A binder for this site on the iron-sulfur cluster assembly accessory protein from Actinomycetota faces a problem of mixed chemistry. Aromatic and aliphatic side chains lie among acidic and basic ones, spread over strands, helices and loops. Covering nonpolar surface is generally favorable, but any polar group buried along the way needs a partner to replace the water it loses.

Target sequence: MNPTETKPDTIGITEMAADKVRELLDRETSAAPEDHEGKAYALRIAVQPGGCAGLRYALYFDDRQLEGDLIESLHGVEIRVDKMSSPYLKGAEVDYIDGLQQSGFTINNPNSKGTCACGDSAQF

Starting binder sequence: SPLEFFEEYGKDNFKEVEEKYGDYVDRFIERMKSLSHDERYATIYSIVELAGEMQYKFLMYLLYRIAKEVNDPDVRRLSLLNAYMIYNEYAN

Here is the predicted structure of the unmutated complex.
Amino acid sequence: MNPTETKPDTIGITEMAADKVRELLDRETSAAPEDHEGKAYALRIAVQPGGCAGLRYALYFDDRQLEGDLIESLHGVEIRVDKMSSPYLKGAEVDYIDGLQQSGFTINNPNSKGTCACGDSAQF
Amino acid sequence: SPLEFFEEYGKDNFKEVEEKYGDYVDRFIERMKSLSHDERYATIYSIVELAGEMQYKFLMYLLYRIAKEVNDPDVRRLSLLNAYMIYNEYAN
Repeated sequence: MNPTETKPDTIGITEMAADKVRELLDRETSAAPEDHEGKAYALRIAVQPGGCAGLRYALYFDDRQLEGDLIESLHGVEIRVDKMSSPYLKGAEVDYIDGLQQSGFTINNPNSKGTCACGDSAQF
Repeated sequence: SPLEFFEEYGKDNFKEVEEKYGDYVDRFIERMKSLSHDERYATIYSIVELAGEMQYKFLMYLLYRIAKEVNDPDVRRLSLLNAYMIYNEYAN
């Protein structure tokens, strides 16, 4: 199985995004280096209801493992998706854009229907 | 360190938030000190989940204050890690 290929039943992360996650985590561990027991942070990705038909992505660090989590480890990073979010995120891939004007994580999600039809309540 | 980063960042970027919301944040911190460890964790996750909905400087300031003033190493680490995530996504 190719390391860069995202299976339809799971979630992927690019090396660029994984590098950024590790960079962020490394900054925090340097502040409190002596105790990492039971403190295995993962990147948690959730979808939340928002706007008309739009989904809103939340990305944050979480050391919880919840019942029914979709768990994937790629490029030295663990990703966790709660069981309510996972049907929306299967087949998606987390990427990181380091552009001249702005930088940030992006999610390439084949399950997305695009922009919200009403526009006024979109989370875009 | 992440604390030093937010102290320096805050010199120019938290003044307005502190002026407008400092009393609220003070009371929020006192509430946090009275919570159990699990309740503190749940509170931090609620803050992080608001990042796409609320002004990100307020949320970073709140997490920074929690990290400085709530004496719980796990809470400090979680707060600072996610404050920096918000900075990376919204402030830079």

All the interfaces described here were predicted, and every change in binding was calculated from them by a model, not measured.

## Trial 1: Position 77

Mutating binder arginine 77 to histidine gave a variant that ranked lower than the start. Neither design could be placed on the target with confidence, so contacts could not explain the effect of this helix 4 change. The starting design remained the current lead.

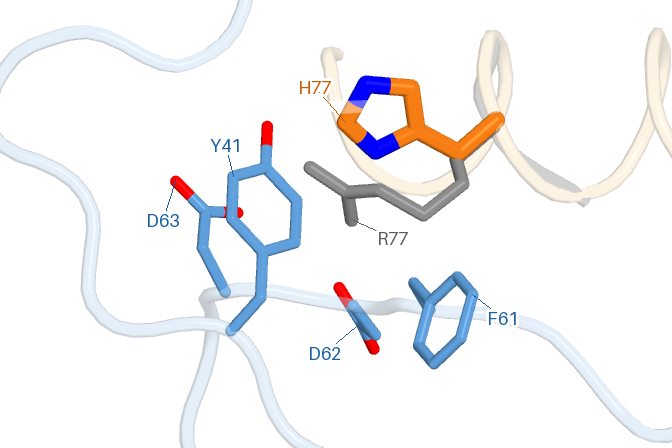
Arginine 77 to histidine near target Tyr41, Phe61, Asp62 and Asp63, with the old binder laid onto the new pose, the old side chain in gray, the new in orange and target residues in blue. In every panel, a dashed line is a polar contact in that particular model; the text goes by what most predictions agree on, which may be fewer bonds.

## Trial 2: Position 89

Changing glutamate 89 to isoleucine was predicted to boost binding. The binder now had a well-defined pose, in which Ile89 on helix 4 rested against the target strand residues Leu59 and Phe105. A carboxylate is costly to bury beside such nonpolar groups, so a hydrocarbon side chain probably suited the patch better. This variant became the current lead.

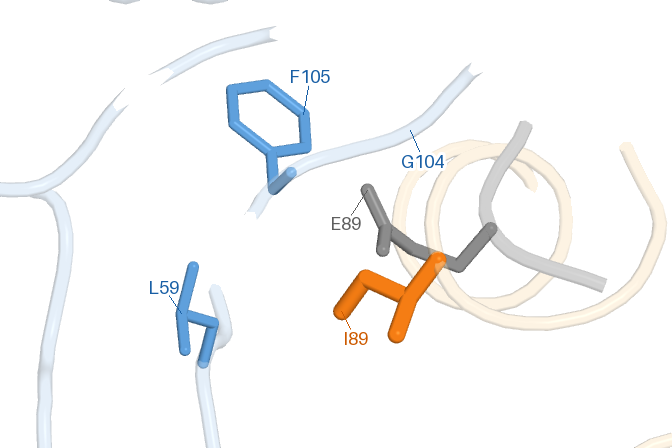
Glutamate 89 to isoleucine, with target Leu59, Gly104 and Phe105.

## Trial 3: Positions 41 and 74

Together, binder tyrosine 41 to aspartate and aspartate 74 to glutamate ranked far lower and were dropped. In the current lead, the helix 2 tyrosine had hydrogen-bonded to target Tyr41 and Asp63 and lain against target Lys39 and Asp63. Binder Asp74 had also touched that lysine. The variant had no reliable pose. Replacing a partner of target Asp63 with another acid may have caused repulsion, though neither mutation was tested alone.

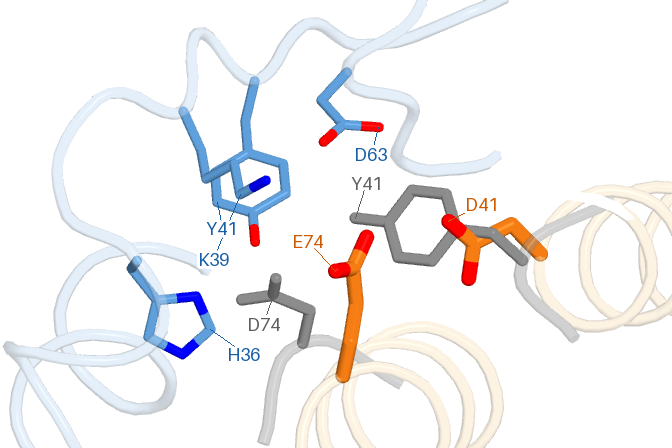
Binder tyrosine 41 to aspartate and aspartate 74 to glutamate, with target His36, Lys39, Tyr41 and Asp63.

## Trial 4: Positions 45, 77 and 85

A variant carrying tyrosine 45 to aspartate, arginine 77 to valine and methionine 85 to tyrosine was expected to be a much weaker binder, so the current lead stood. Binder Tyr45 had hydrogen-bonded to target Asp62 and Asp63. Arg77 had lain along target Glu28 and Tyr41 while bonding to Thr29, and Met85 had nestled among target Leu59, Phe61 and Phe105.

No convincing pose remained. An acid beside acids, a valine too short to reach, or a rigid polar ring in a nonpolar patch could each have been responsible.

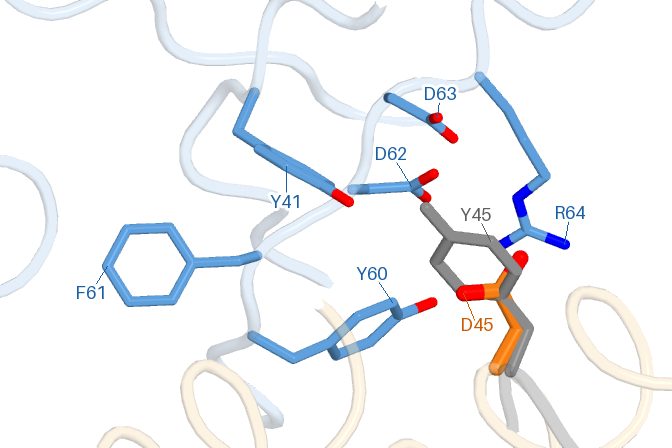
Tyrosine 45 to aspartate, with the variant laid onto the earlier pose near target Tyr60, Asp62, Asp63 and Arg64.

## Trial 5: Positions 49, 50 and 74

Glutamate 49 to glycine, leucine 50 to lysine and aspartate 74 to asparagine left predicted binding about the same and were not carried forward. Binder Glu49 had made a hydrogen bond to target Tyr60 and a salt bridge to Arg64, whereas glycine only grazed target Gln48 and Arg56. Position 50 hardly reached the target with either side chain, and Asn74 made only glancing contact. The glutamate's bonds may have been worth little, as is common where water competes for polar groups.

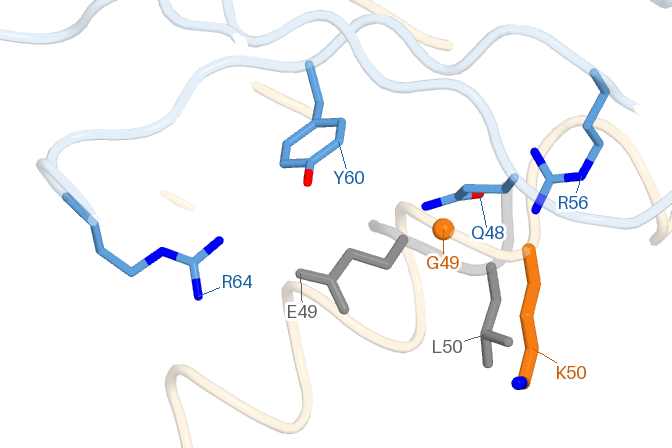
Glutamate 49 to glycine and leucine 50 to lysine, with target Gln48, Arg56, Tyr60 and Arg64.

## Trial 6: Positions 45 and 49

Pairing tyrosine 45 to lysine with glutamate 49 to glycine was predicted to diminish binding sharply, and the pair was discarded. The original side chains had linked helix 2 to target Tyr60, Asp62, Asp63 and Arg64, and without them the pose became uncertain. Since Gly49 had been tolerated in trial 5, suspicion fell mainly on position 45, where lysine's positive charge apparently could not stand in for the ring and hydroxyl.

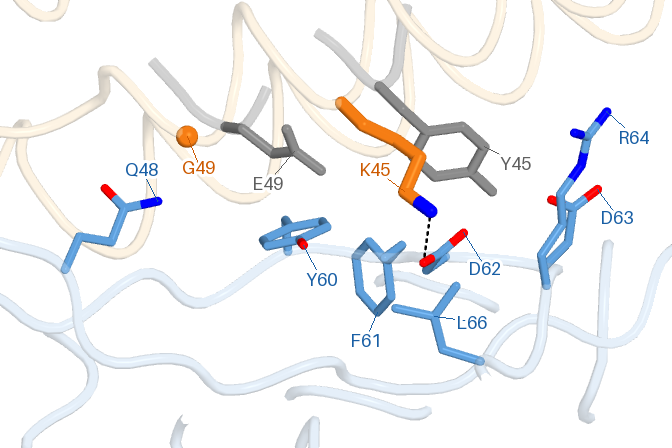
Tyrosine 45 to lysine and glutamate 49 to glycine, with target Gln48, Tyr60, Asp62, Asp63 and Arg64.

## Trial 7: Positions 52 and 77

The combination of glycine 52 to glutamate and arginine 77 to tyrosine badly underperformed in silico and was not kept. Gly52, in a binder loop, had only brushed target Arg56, while Arg77 had engaged target Glu28, Thr29 and Tyr41. The variant could not be positioned reliably. Losing a flexible cation beside target Glu28 was a plausible cause, but replacing a loop glycine can also strain the backbone.

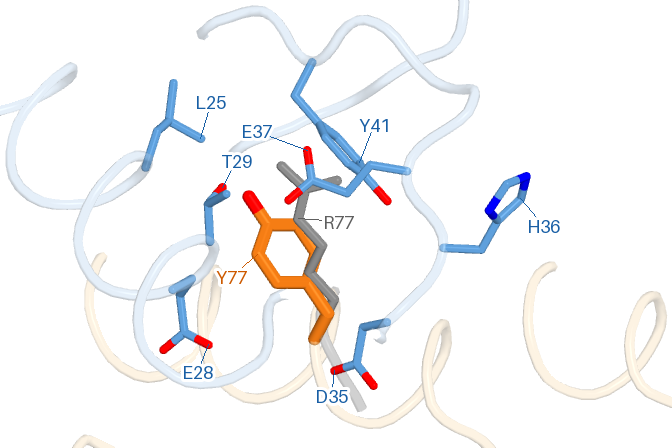
Arginine 77 to tyrosine, with target Glu28, Thr29, Asp35 and Tyr41.

## Trial 8: Positions 45 and 89

With tyrosine 45 to arginine and isoleucine 89 to tryptophan, the design ranked about level with the current lead, which stayed in place. Binder Arg45 traded the tyrosine's hydrogen bonds for a salt bridge to target Asp62, at the price of sitting near the target's positive Arg64. Trp89 still covered target Leu59 and Phe105 and reached on to Thr106, Ile107 and Asp120. Both changes may have been neutral, or a gain at one may have hidden a loss at the other.

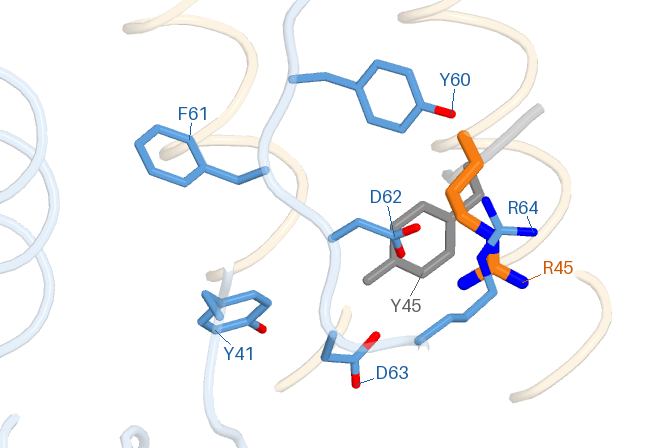
Tyrosine 45 to arginine, with target Tyr60, Asp62, Asp63 and Arg64.

## Trial 9: Positions 41, 45 and 77

Binder tyrosine 41 to isoleucine, tyrosine 45 to alanine and arginine 77 to histidine were jointly expected to hurt a great deal, and none was retained. The first two removed the hydroxyls that had bonded to target Asp63 and its neighbors, and the third put a shorter, mostly neutral residue where arginine had met target Glu28. No dependable pose emerged, and the damage could not be divided among them.

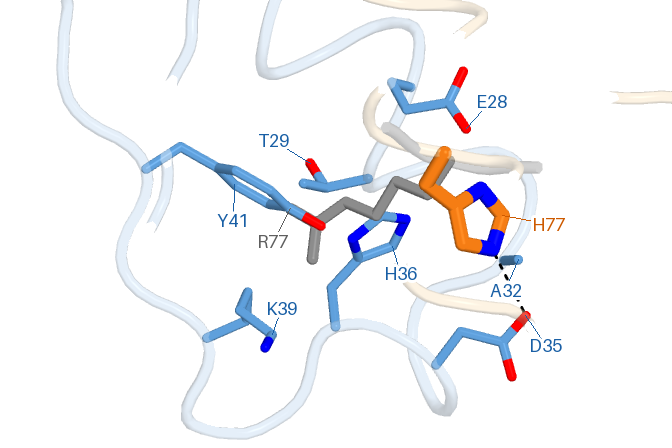
Arginine 77 to histidine, with target Glu28, Thr29, Asp35, Lys39 and Tyr41.

## Trial 10: Positions 48, 49 and 88

The set of valine 48 to leucine, glutamate 49 to tyrosine and asparagine 88 to tryptophan ranked lower, leaving the current lead unchanged. Binder Leu48 touched target Tyr60 as valine had. Tyr49 gave up the glutamate's links to target Arg56, Tyr60 and Arg64 and made only a backbone hydrogen bond to Gln48. Trp88 leaned on target Leu24 and Tyr96 instead of Phe105. Hydrogen bonds elsewhere also disappeared, suggesting that the added bulk had shifted the binder.

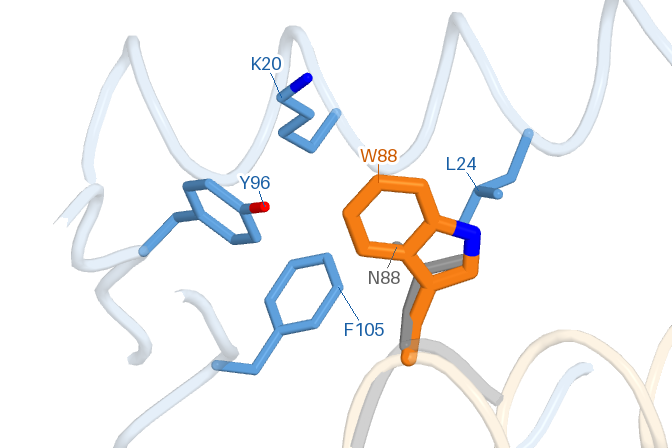
Asparagine 88 to tryptophan, with target Lys20, Leu24, Tyr96 and Phe105.

## Trial 11: Position 81

On its own, leucine 81 to alanine was predicted to diminish binding greatly. This helix 4 leucine had sat among target Leu25, Glu28, Tyr41 and Phe61, where a helix, a loop and a strand come together. With alanine there was no clear pose, most likely because a methyl group could not fill that largely nonpolar space. Leucine stayed.

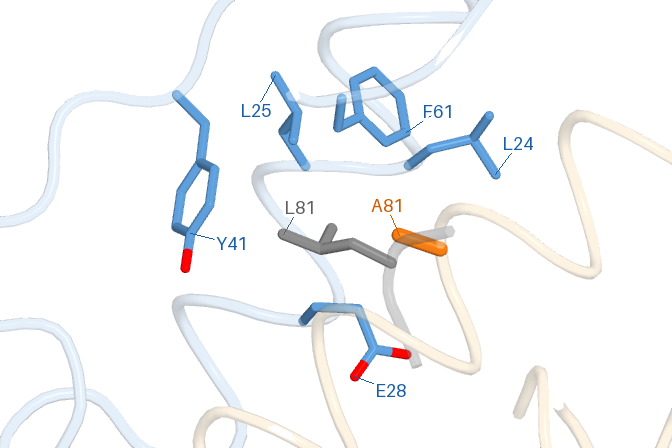
Leucine 81 to alanine, with target Leu24, Leu25, Glu28, Tyr41 and Phe61.

## Trial 12: Position 77

The single mutation arginine 77 to tryptophan ranked far lower and was rejected. Arginine's contacts with target Glu28, Thr29 and Tyr41 gave way to an unresolved pose, and here the loss belonged to position 77 alone. The site seemed to suit a slender chain with a charged, hydrogen-bonding tip, which a broad indole ring could not imitate.

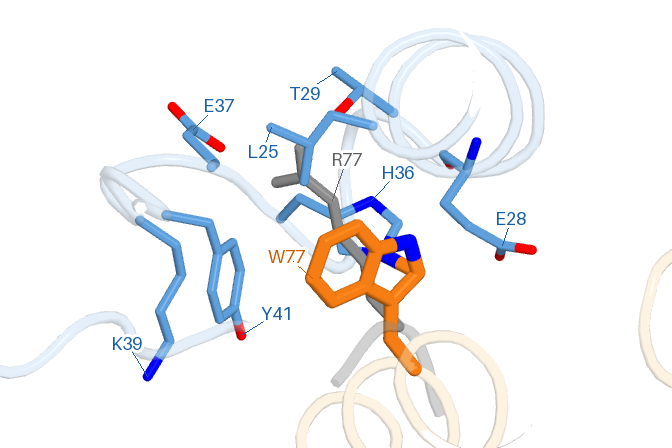
Arginine 77 to tryptophan, with target Leu25, Glu28, Thr29 and Tyr41.

## Trial 13: Positions 2, 41 and 42

A variant combining binder proline 2 to histidine, tyrosine 41 to arginine and alanine 42 to glutamate was expected to be a much stronger binder. His2 on helix 1 kept proline's contacts with target Arg27 and Glu28 and added a hydrogen bond to the backbone of target Leu24. On helix 2, Arg41 formed a salt bridge with target Asp63, and Glu42 formed one with target Arg64, where alanine had made no lasting contact.

Adjacent opposite charges on the binder thus complemented those on the target loop. That probably helped, although its share could not be separated from the histidine's. All three mutations entered the current lead.

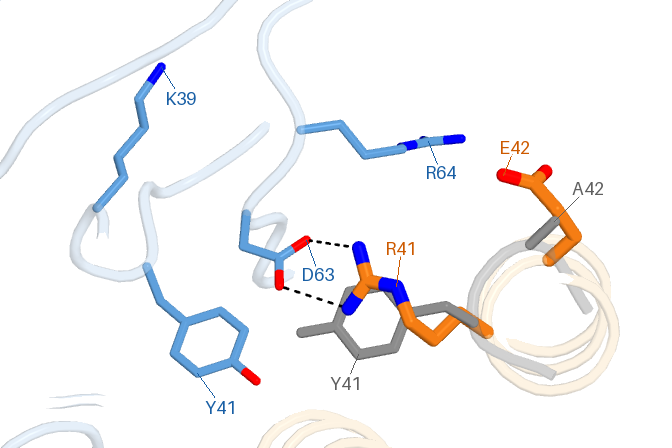
Binder tyrosine 41 to arginine and alanine 42 to glutamate, with target Lys39, Tyr41, Asp63 and Arg64.

## Trial 14: Positions 45 and 74

Tyrosine 45 to glutamine plus aspartate 74 to tyrosine underperformed in silico and was set aside. Binder Tyr45 had spanned target Tyr60, Asp62, Asp63 and Arg64, but glutamine touched only Arg64, and binder Glu42 lost its salt bridge. Tyr74 removed a negative charge near target Asp35 and hydrogen-bonded to target Asp63. That looked favorable, but apparently did not offset the losses on helix 2.

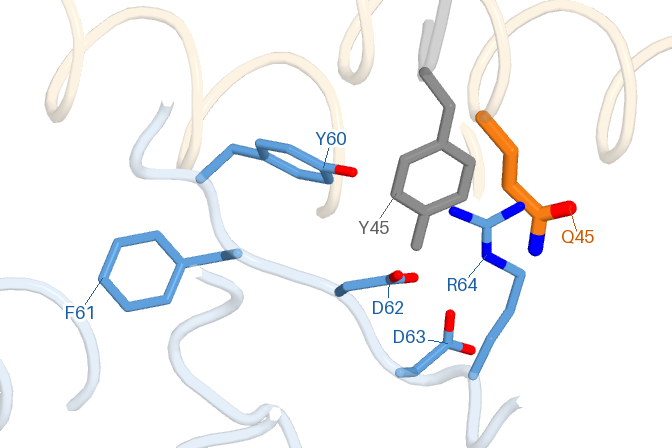
Tyrosine 45 to glutamine, with target Tyr60, Phe61, Asp62, Asp63 and Arg64.

## Trial 15: Positions 48, 77 and 81

Introducing valine 48 to tryptophan, arginine 77 to lysine and leucine 81 to tryptophan was expected to hurt severely, so the current lead was retained. Binder Val48 had rested on target Tyr60, Arg77 had by now formed a salt bridge with target Asp35, and Leu81 had filled the space beside target Leu25 and Phe61. The variant had no trustworthy pose. The tryptophans may have overcrowded the interface, and whether lysine alone could replace arginine remained open.

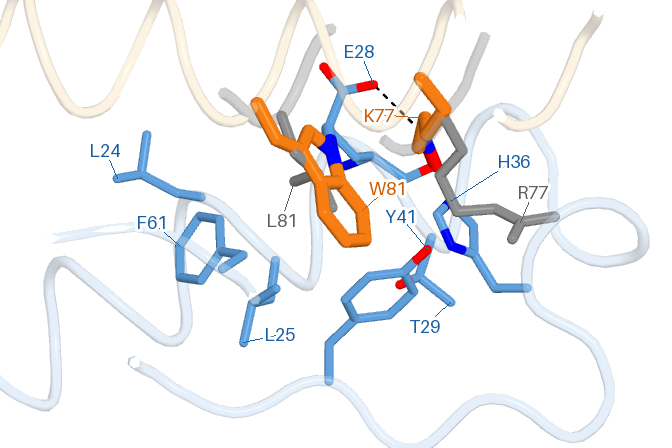
Leucine 81 to tryptophan and arginine 77 to lysine, with target Leu25, Glu28, Tyr41 and Phe61.

## Trial 16: Positions 84 and 90

Tyrosine 84 to arginine plus tyrosine 90 to phenylalanine outperformed in silico, and both joined the current lead. Binder Phe90 settled against target Phe124, which tyrosine had only skimmed. Arg84 kept contact with target Leu24, but lost a hydrogen bond to target Arg27 and brought its charge close to both Arg27 and Lys20, so its own contacts did not explain the gain.

Elsewhere, binder His2 gained packing with target Leu24, and binder Asn88 gained a hydrogen bond to target Tyr96. These adjustments and the closer aromatic contact may have outweighed the repulsion.

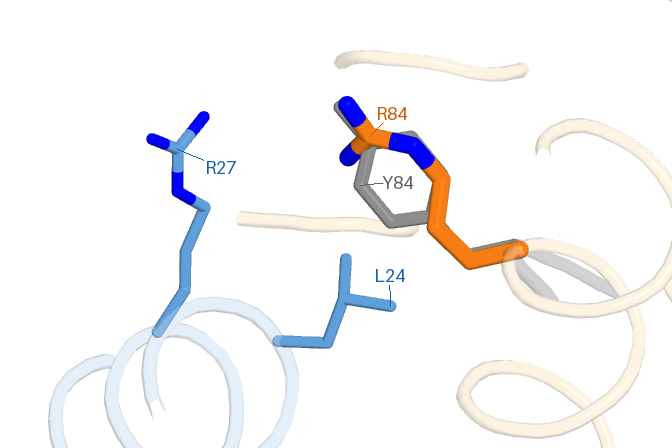
Tyrosine 84 to arginine, with target Leu24 and Arg27.

## Trial 17: Positions 88 and 92

Asparagine 88 to tryptophan together with asparagine 92 to alanine ranked far lower and was not adopted. Binder Trp88 kept the backbone hydrogen bond to target Phe105 and touched Leu24, Tyr96 and Phe105, but the hydrogen bond to Tyr96 vanished. Binder Ile89 also came away from target Phe105, and the terminal Ala92 scarcely reached target Ser103, where asparagine had packed. As in trial 10, the large ring may have disturbed its surroundings, though it was never tested alone.

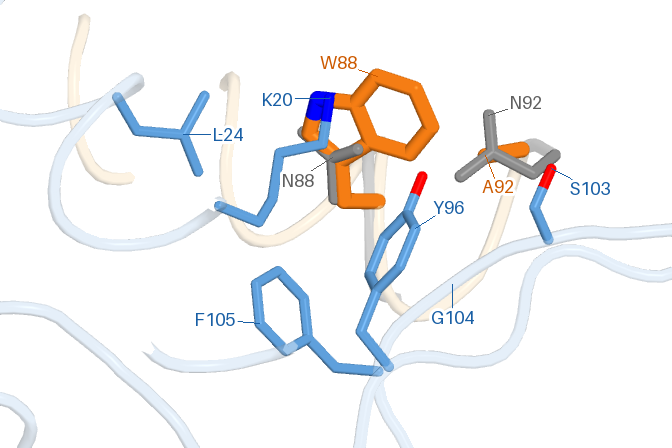
Asparagine 88 to tryptophan and asparagine 92 to alanine, with target Leu24, Tyr96, Ser103 and Phe105.

## The top-ranked design

The variant from trial 16 was best overall, ranking far higher than the start, with a confidently predicted interface. It differed from the start by His2, Arg41, Glu42, Arg84, Ile89 and Phe90.

Final binder sequence: SHLEFFEEYGKDNFKEVEEKYGDYVDRFIERMKSLSHDERRETIYSIVELAGEMQYKFLMYLLYRIAKEVNDPDVRRLSLLNARMIYNIFAN

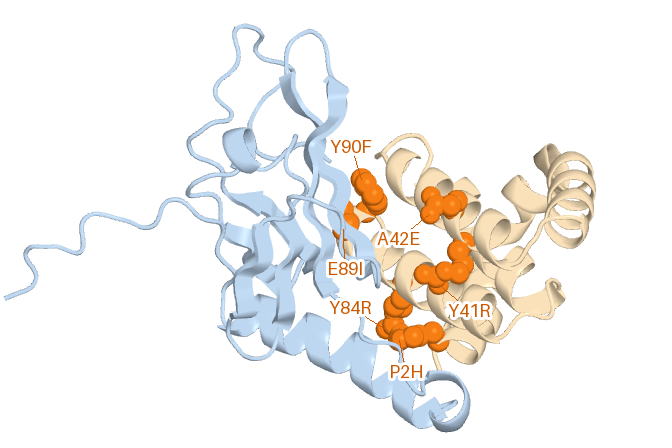
The whole final complex, with the target in pale blue, the binder in pale orange and the side chains that differ from the start as orange spheres.

## What this target wants

On binder helix 4, the predictions favored a nonpolar ridge of Leu81, Met85 and Ile89 over target Leu25, Leu59, Phe61 and Phe105, with Phe90 reaching target Phe124. They also favored arginine at 77, beside target Glu28 and Tyr41, and a compact hydrogen-bonding asparagine at 88. The evidence was cleanest for positions 77, 81 and 89, each of which was mutated alone.

On helix 2, they favored a cation at 41 and an anion at 42 opposite target Asp63 and Arg64, along with tyrosine at 45 for both packing and hydrogen bonding. Arginine at 45 was tolerated in one combination. Histidine at position 2 added a bond to the target's helix, while positions 49, 50 and 74 appeared more forgiving.

The predictions argued against shrinking binder Leu81, replacing Arg77 or leaving an acid at 89. With less certainty, because these mutations came in groups, they also disfavored acids at 41 or 45, facing the target's aspartates, and tryptophan at 48, 81 or 88.